# Designing a nanobody against an F420-dependent oxidoreductase

The target was a PPOX class F420-dependent oxidoreductase of the TIGR03667 family, from the Terrabacteria group. The binding site spanned helices, strands and loops, mixing positive charges with polar amides and some hydrophobic surface.

Target sequence: MFTIDANTDFGARVLRRLRDEQVLWLTVVDRKNAPRSMPVWFLWDGETILIYSQPNQLKIRSIEANPNVDLHFNSDPGGGDVVVLLGQARVAPDAPPAVDNAPFVEKYHEPIAGLGMTPQSFSDSYSTPILVTPTRLWGF

Starting nanobody: QVQLVETGGGLVQPGGSLRLSCTASGFSISLLDMTWYRQAPGKQRELVAVIDDEGEYINYTDSVRGRFTISRDNTKNMVYLQMNSLKPEDTAVYYCNVDLPGSWGQGTQVTVSS

Computed backbone of the complex, before any changes:
């Protein structure tokens, strides 16, 4: 069973970064078996990572064909403070729309306003939820 | 600075045609999906068309299928929307967009009126 050990310095740092930071890199495998990476907003709930995407995008088409993904934060400039999560992604139509997800709106209301959007208009455009279940963590 | 600029909108009669252009600057579109959206007054922004990086995957919302054509020229860093057989319900501000956490442009107004 995958867990992040809050009692270690590394695990505590990982949980803090998942709570506080706003951007992860998502890597998917496209239909030509090439890795494709893009930055995403995300919400960690203690077990899974939720991403809201526009419909019909490369990441959606890719995870529907191959659910294996990588999620990672930027390292520090010297290549330290490394956090990498490997996992399985799925389109999650059962997840609430972004506007109805209070923790997501709280985390991202300022970045959403920075796009010139409201939580409602963001939710209307970024209408495809992706749920990532982590299976492995590594870093230092 | 990352920027998407839409041009080519205007006033046209029903049945007419327009060609929209989107110019990207500050980044390359060559590895990215590109999308056209539109927003009519008082309505939600809706997806119109999507094209992948090589033009192999193309999809349209049903109301424009067969009338609109999305295309791209990666060497010019541009995306196009050819709109034929225009109808009053196509009246909207049209935006091009890339699926990253980033800015939307100002869009270009298309007005179809009899």
């Amino acid at each position: 069973m995958f867990t992040i050990d809050a009692n270690t310095d590394f695990g505590a740092r990982v949980l803090r970064r998942l709570r506080d930071e706003q951007v992860l890199w998502l890597t998917v495998v496209d239909r030509k078996n090439a890795p494709r990476s893009m930055p995403v907003w995300f919400l960690w709930d203690g077990e899974t990572i939720l991403i809201y995407s526009q419909p019909n995008q490369l990441k959606i088409r890719s995870i529907e064909a191959n659910p294996n993904v990588d999620l990672h934060f930027n390292s520090d400039p010297g290549g330290g403070d490394v956090v990498v999560l490997l996992g399985q992604a799925r389109v999650a139509p059962d997840a609430p729309p972004a506007v109805d997800n209070a923790p997501f709106v709280e985390k991202y209301h300022e970045p959403i306003a920075g796009l010139g959007m409201t939580p409602q208009s963001f939710s209307d455009s970024y209408s495809t939820p992706i749920l990532v279940t982590p299976t492995r963590l590594w870093g230092f | 600075q990352v920027q998407l600029v839409e041009t080519g909108g205007g006033l046209v009669q029903p049945g007419g045609s327009l060609r929209l252009s989107c110019t990207a600057s500050g980044f390359s579109i060559s590895l990215l999906d590109m999308t056209w959206y539109r927003q009519a007054p008082g309505k939600q922004r809706e997806l119109v068309a999507v094209i992948d990086d090589e033009g192999e995957y193309i999809n349209y919302t049903d109301s424009v299928r067969g009338r609109f054509t999305i295309s791209r020229d990666n060497t010019k860093n541009m995306v196009y929307l050819q709109m034929n057989s225009l109808k009053p319900e196509d009246t909207a501000v049209y935006y091009c967009n890339v699926d990253l956490p980033g800015s939307w442009g100002q869009g270009t107004q298309v007005t179809v009126s009899s």

Every structure and outcome here was computed, with no laboratory measurement behind it. Residues are numbered sequentially along each chain, not by an antibody scheme.

In the starting model, the nanobody's three binding loops, CDR1 to CDR3, all brought acidic side chains to the site. Binder Asp33 paired with target Arg61, Asp53 with target Arg36, Glu54 and Glu56 with target Lys32, and Asp99 with target Lys59. A script chose the replacements in the nanobody, and each candidate was compared with its parent, the best design up to that point.

1. Ser30Glu left predicted affinity about the same. Neither serine nor glutamate made a lasting contact from this CDR1 position, so the added charge apparently found no partner. The starting design remained the parent.

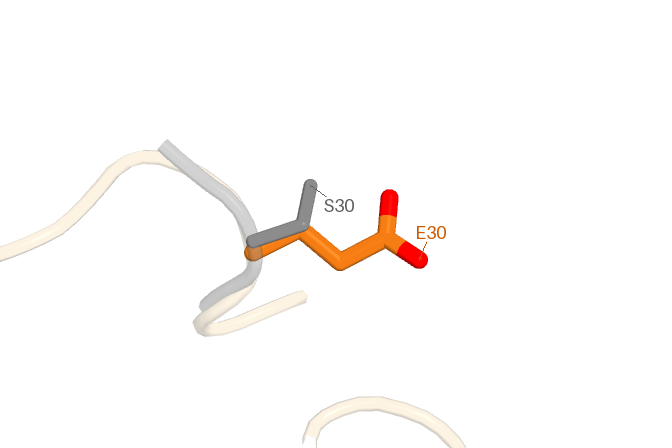
Ser30Glu, with the old side chain in gray and the new in orange; target residues, blue in close-ups, are too distant to appear here. These views use one predicted model apiece and draw its polar contacts as dashes; the text counts only contacts that most of the models share.

2. With Asp99Asn, predicted affinity fell. This CDR3 aspartate had rested against target Gln54 and Gln57 and formed a salt bridge with target Lys59. Asparagine has nearly the same shape but no charge, which suggests that the charge mattered, although the candidate could not be placed reliably on the target.

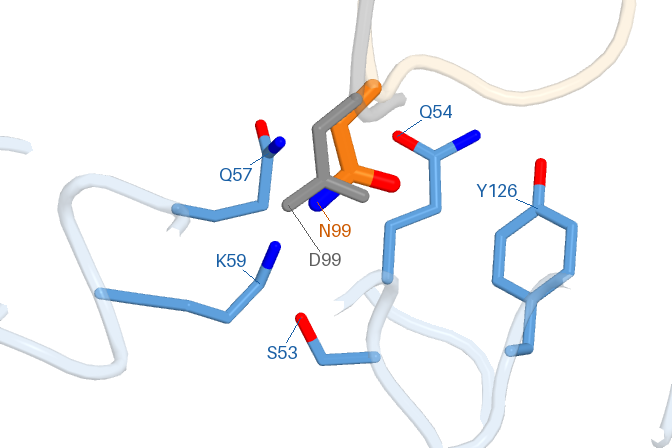
Asp99Asn beside target Ser53, Gln54, Gln57, Lys59 and Tyr126.

3. Leu31Asp and Leu100Ile together underperformed in silico. In the parent, the backbone of Leu31 in CDR1 hydrogen-bonded to target Arg36, while Leu100 in CDR3 lay against target Met38 and Pro39. The new complex was too uncertain to interpret, and neither replacement could be singled out.

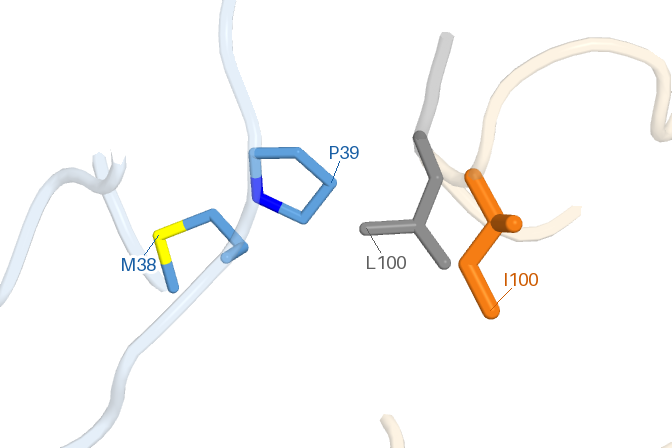
Leu100Ile beside target Met38 and Pro39.

4. Tyr57Gly caused a large decrease in predicted affinity. The CDR2 tyrosine had leaned on target Arg61, and aromatic rings make good partners for arginine's flat, charged tip. Glycine removes that surface and loosens the backbone. Either could have contributed, but no dependable model of the complex emerged.

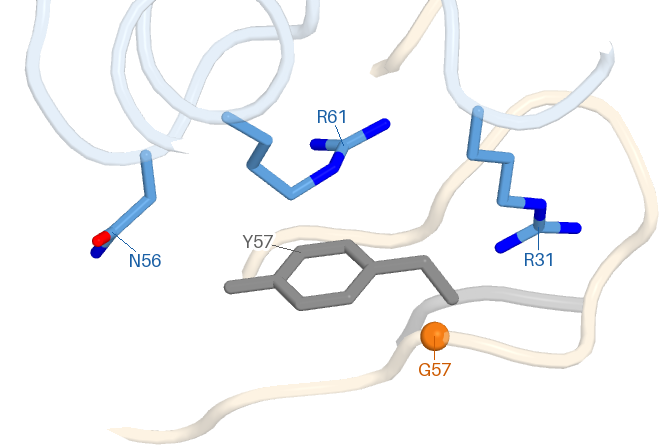
Tyr57Gly with target Arg31, Asn56 and Arg61.

5. Leu32Ile made no appreciable difference to predicted affinity. Neither side chain engaged the target consistently from this CDR1 position. Binder Leu100 lost its contact with target Met38, seemingly at little cost, and the parent was retained.

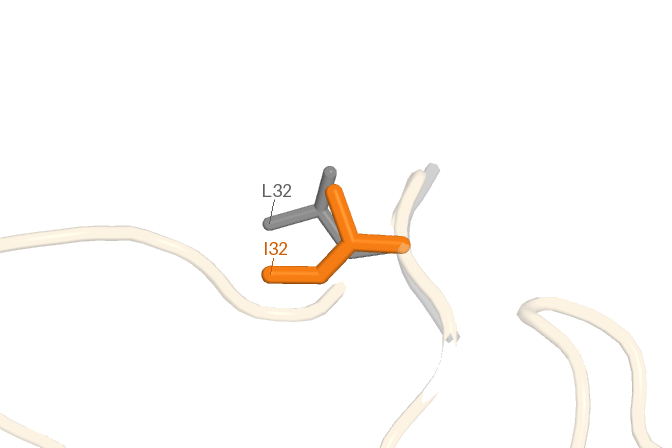
Leu32Ile, with no target residue near enough to draw.

6. Predicted affinity rose with Asp33Tyr. The CDR1 aspartate had touched target Gln57 and Leu58, hydrogen-bonded to the latter's backbone and formed a salt bridge with target Arg61. Tyrosine lay against all three and hydrogen-bonded to the arginine, so broader coverage seemed to outweigh the lost charge pair. Elsewhere, binder Trp104 gained a hydrogen bond to target Tyr126, while binder Leu100 left target Met38. This candidate became the parent.

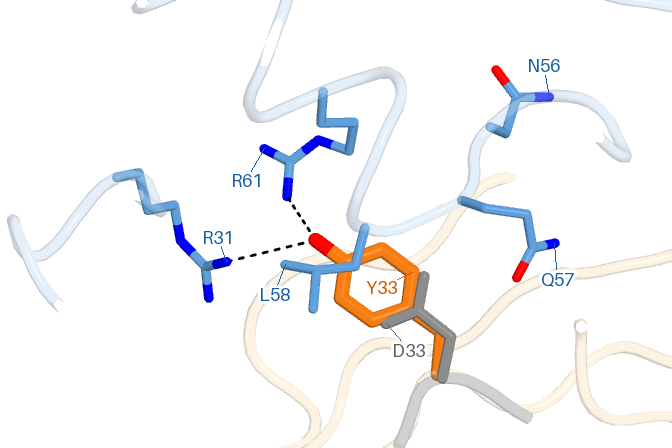
Asp33Tyr among target Asn56, Gln57, Leu58 and Arg61.

7. Tyr57Gln underperformed the new parent in silico. Glutamine hydrogen-bonded to target Arg31 and Arg61 and nestled against the former, but gave up the ring's packing against the latter. The new polar contacts apparently did not repay that loss.

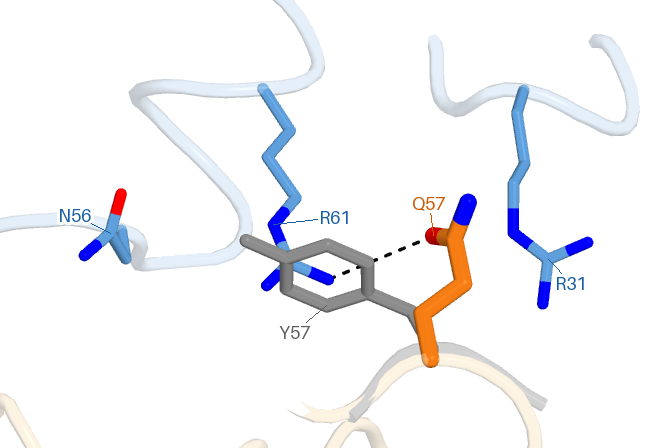
Tyr57Gln near target Arg31, Asn56 and Arg61.

8. Combining Tyr33Asp with Glu54Asp decreased predicted affinity. Binder position 33 recovered its salt bridge to target Arg61 but lost its packing against target Gln57 and Arg61, while the shorter acid at binder position 54 still reached target Lys32. Given candidate 6, reverting the tyrosine was the likely cost, though the second replacement may have contributed.

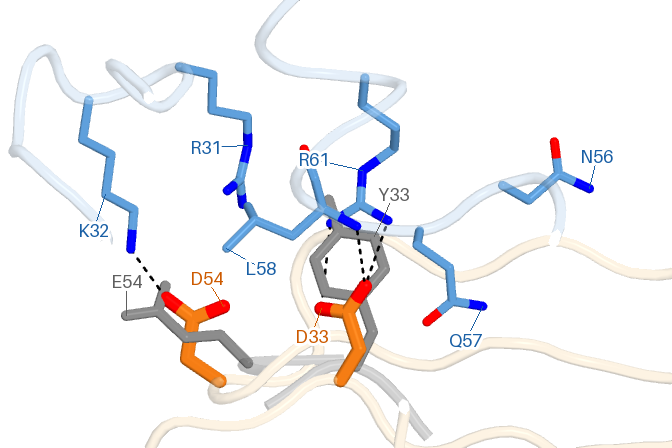
Tyr33Asp and Glu54Asp with target Lys32, Gln57, Leu58 and Arg61.

9. Predicted affinity fell with Tyr57Asn. The small amide only grazed target Arg61, probably too short to stand in for the ring. Binder Val50 gained contact with target Asn56, but binder Glu56, Leu100 and Pro101 lost their respective contacts with target Lys32, Pro39 and Trp41.

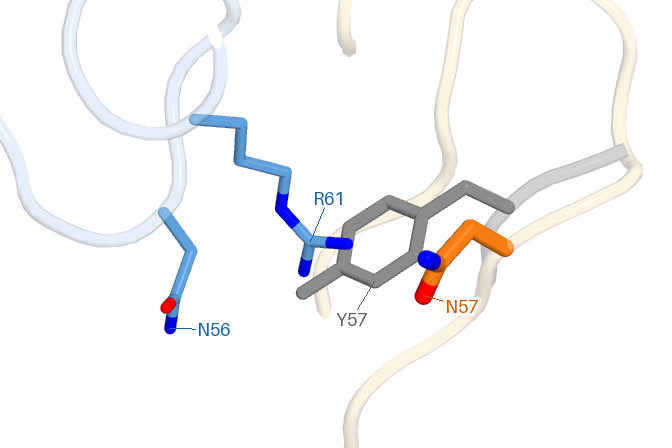
Tyr57Asn beside target Asn56 and Arg61.

10. The pair Leu100Thr and Gly102Phe outperformed the parent in silico. Threonine stayed against target Pro39 and added a backbone hydrogen bond to target Tyr126, whereas phenylalanine, like glycine, merely brushed target Leu115. Binder Val98 and Asp99 gained hydrogen bonds with target Gln54, and binder Leu47 met target Pro55, although binder Asn97 and Trp104 lost hydrogen bonds. CDR3 may have settled into a better fit, but the credit could not be divided. Both replacements were carried forward.

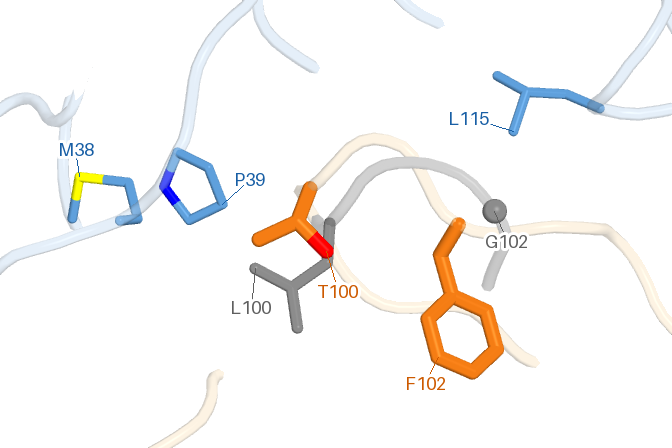
Leu100Thr and Gly102Phe with target Met38, Pro39 and Leu115.

11. With Asn97Phe, predicted affinity fell sharply. The asparagine had hardly reached target Gln54, while phenylalanine pressed against it. Binder Val98 and Asp99 lost their hydrogen bonds to that residue, and Asp99 also lost one to target Ser53. The bulky ring probably disturbed this polar network, and closer contact between binder Phe102 and target Leu115 did not compensate.

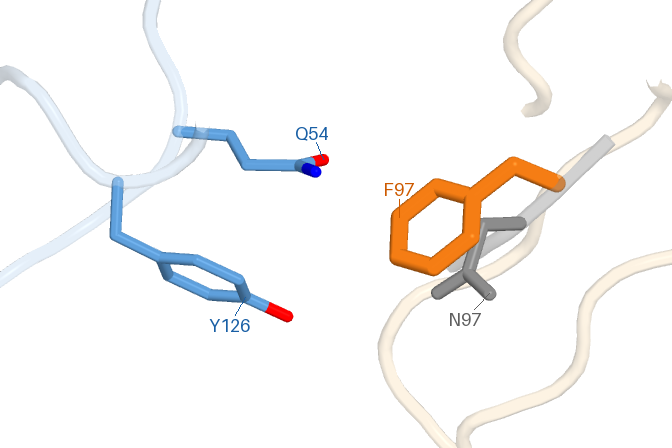
Asn97Phe next to target Gln54 and Tyr126.

12. Tyr33Phe with Val98His underperformed in silico. Phenylalanine stayed against target Gln57, Leu58 and Arg61 but lost the hydrogen bond to the arginine and the contact with target Asn56. Histidine preserved valine's backbone bond to target Gln54, while binder Thr100 lost its bond to target Tyr126. This comparison alone could not separate the two replacements.

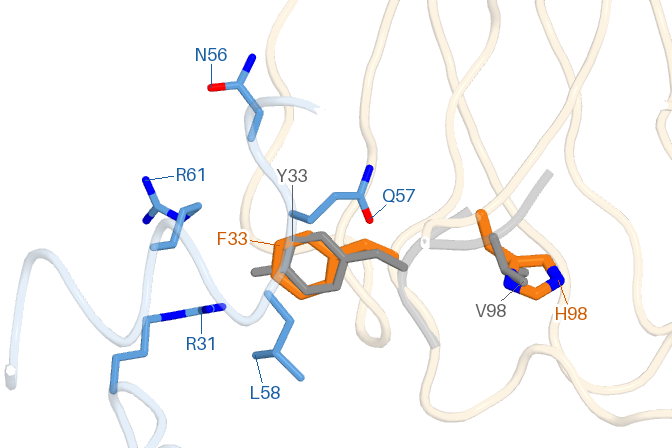
Tyr33Phe and Val98His, shown with target Asn56, Gln57, Leu58 and Arg61.

13. Tyr57Glu decreased predicted affinity. Glutamate formed salt bridges with target Arg31 and Arg61, and new contacts appeared elsewhere. However, the ring's packing against target Arg61 disappeared, as did the hydrogen bond from binder Tyr33 to that arginine. Matching the charge seemed to be worth less here than keeping the aromatic arrangement.

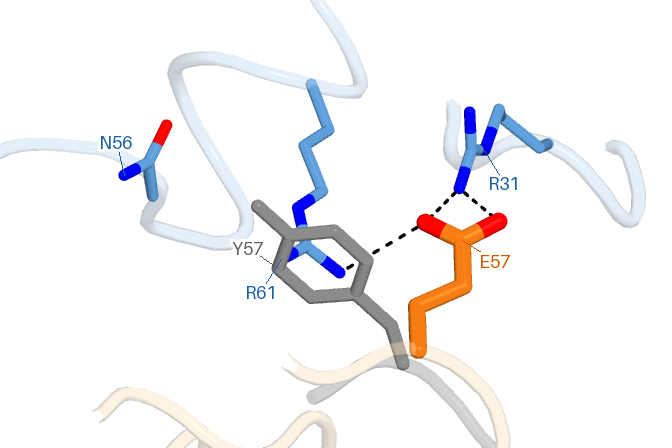
Tyr57Glu with target Arg31, Asn56 and Arg61.

14. Predicted affinity fell with Tyr33Phe alone. The ring still met target Gln57, Leu58 and Arg61, but no longer touched target Asn56 or hydrogen-bonded to the arginine. Since only the hydroxyl had been removed, this pointed to a real role for that group in the model.

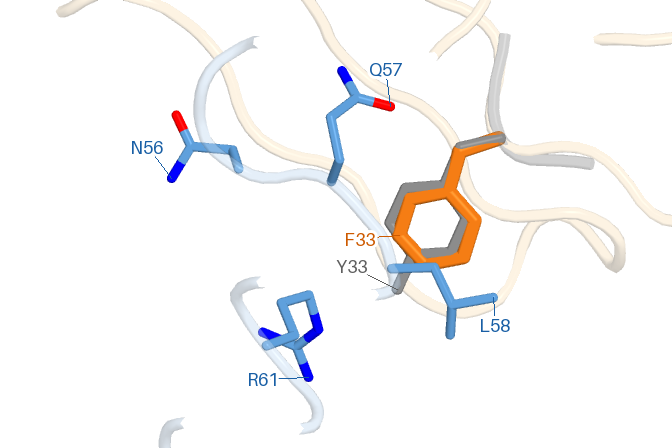
Tyr33Phe among target Asn56, Gln57, Leu58 and Arg61.

15. Asn59His increased predicted affinity. The CDR2 asparagine had only skimmed target Asn56, whereas histidine sat against it, and binder Val50 joined the contact. The larger, still polar ring plausibly filled space beside the target's amide. This candidate became the parent.

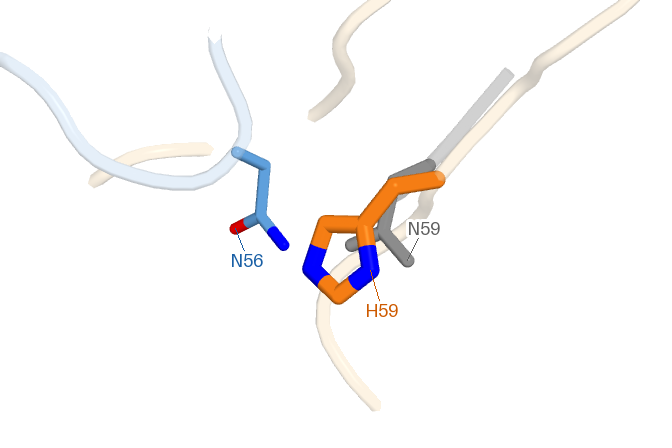
Asn59His beside target Asn56.

16. Glu54Tyr and Phe102Pro together underperformed in silico. Tyrosine traded the salt bridge with target Lys32 for a glancing touch, while proline made closer contact with target Leu115. Other contacts shifted both ways, with binder Val98 and Asp99 losing hydrogen bonds and binder Asn97 gaining one. The missing charge, a reshaped CDR3 or both could have been responsible.

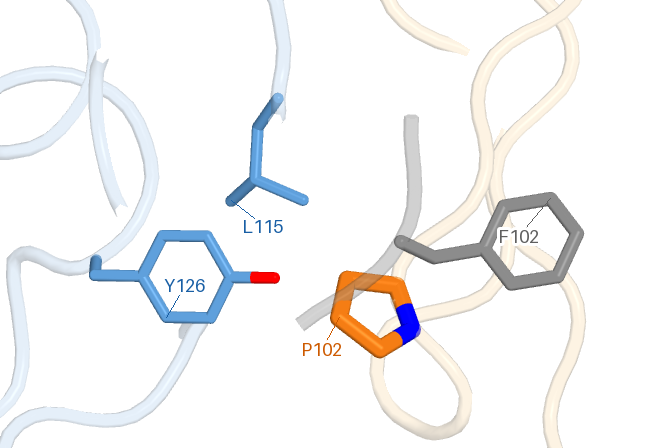
Phe102Pro near target Leu115 and Tyr126.

17. Tyr57Asp brought a steep fall in predicted affinity. In this parent, tyrosine both lay against target Arg61 and hydrogen-bonded to target Asn56. Aspartate offered only a salt bridge to the arginine, and binder Tyr33 and Thr100 lost their hydrogen bonds to the target. Again, charge appeared a poor substitute for the ring.

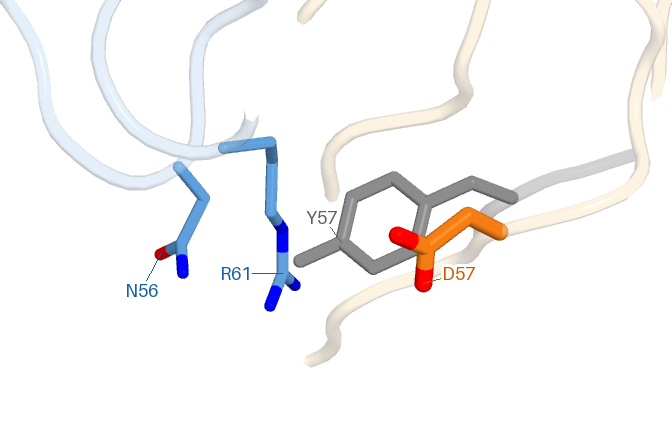
Tyr57Asp beside target Asn56 and Arg61.

18. Predicted affinity decreased with Tyr33Trp. Like phenylalanine, tryptophan covered target Gln57, Leu58 and Arg61 without bonding to the arginine or touching target Asn56. A larger ring apparently could not replace a well-placed hydroxyl, and the parent was kept.

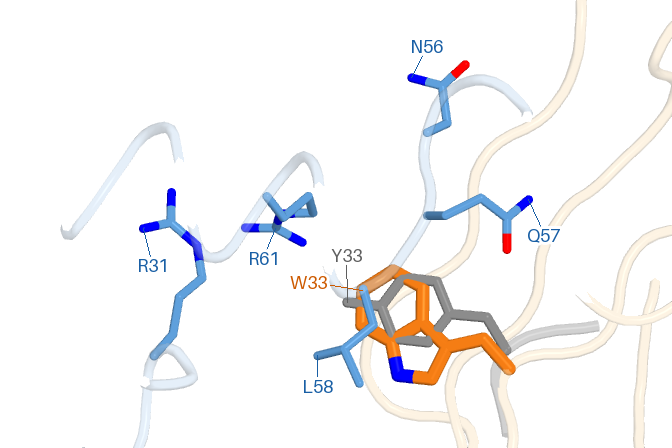
Tyr33Trp among target Asn56, Gln57, Leu58 and Arg61.

The best design overall was candidate 15, carrying Asp33Tyr, Asn59His, Leu100Thr and Gly102Phe. It far outperformed the starting nanobody in silico, and its interface was modelled with confidence.

Final nanobody: QVQLVETGGGLVQPGGSLRLSCTASGFSISLLYMTWYRQAPGKQRELVAVIDDEGEYIHYTDSVRGRFTISRDNTKNMVYLQMNSLKPEDTAVYYCNVDTPFSWGQGTQVTVSS

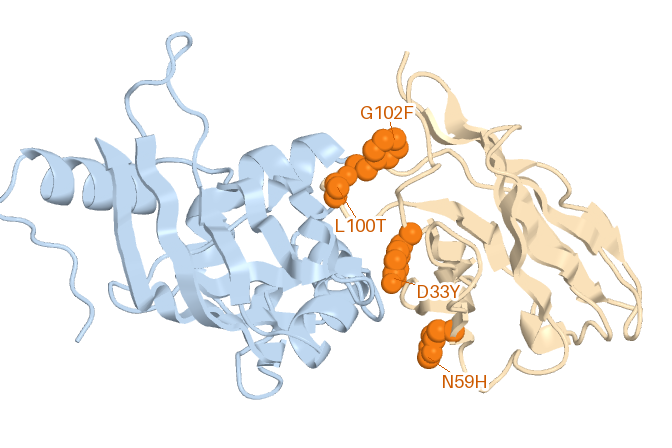
The final complex, with the target in pale blue, the binder in pale orange and the side chains that differ from the start as orange spheres.

Against this target, the predictions favored tyrosines at binder positions 33 and 57, both lying against target Arg61. Position 33 seemed to need the ring and the hydroxyl together, since aspartate, phenylalanine and tryptophan all did worse. At position 57, tyrosine beat glutamine, asparagine and glutamate, and beat glycine and aspartate by a wide margin, though no other aromatic was tried. Nearby, histidine was preferred to asparagine at position 59, against target Asn56.

In CDR3, the predictions favored a negative charge at position 99, facing target Lys59, and a compact residue at 97 that left the hydrogen bonds around target Ser53 and Gln54 intact. Binder Thr100 and Phe102 were supported as a pair. The best model also kept acids at binder positions 53, 54 and 56 opposite target Arg36 and Lys32, along with framework contacts from binder Tyr37, Gln44 and Trp104, but none of these was tested alone. Binder positions 30 and 32 tolerated the replacements tried.

The changes to avoid, according to the predictions, were neutralizing binder Asp99, putting a bulky ring at position 97, and trading either Tyr33 or Tyr57 for an acid, even when that acid formed a salt bridge with the target.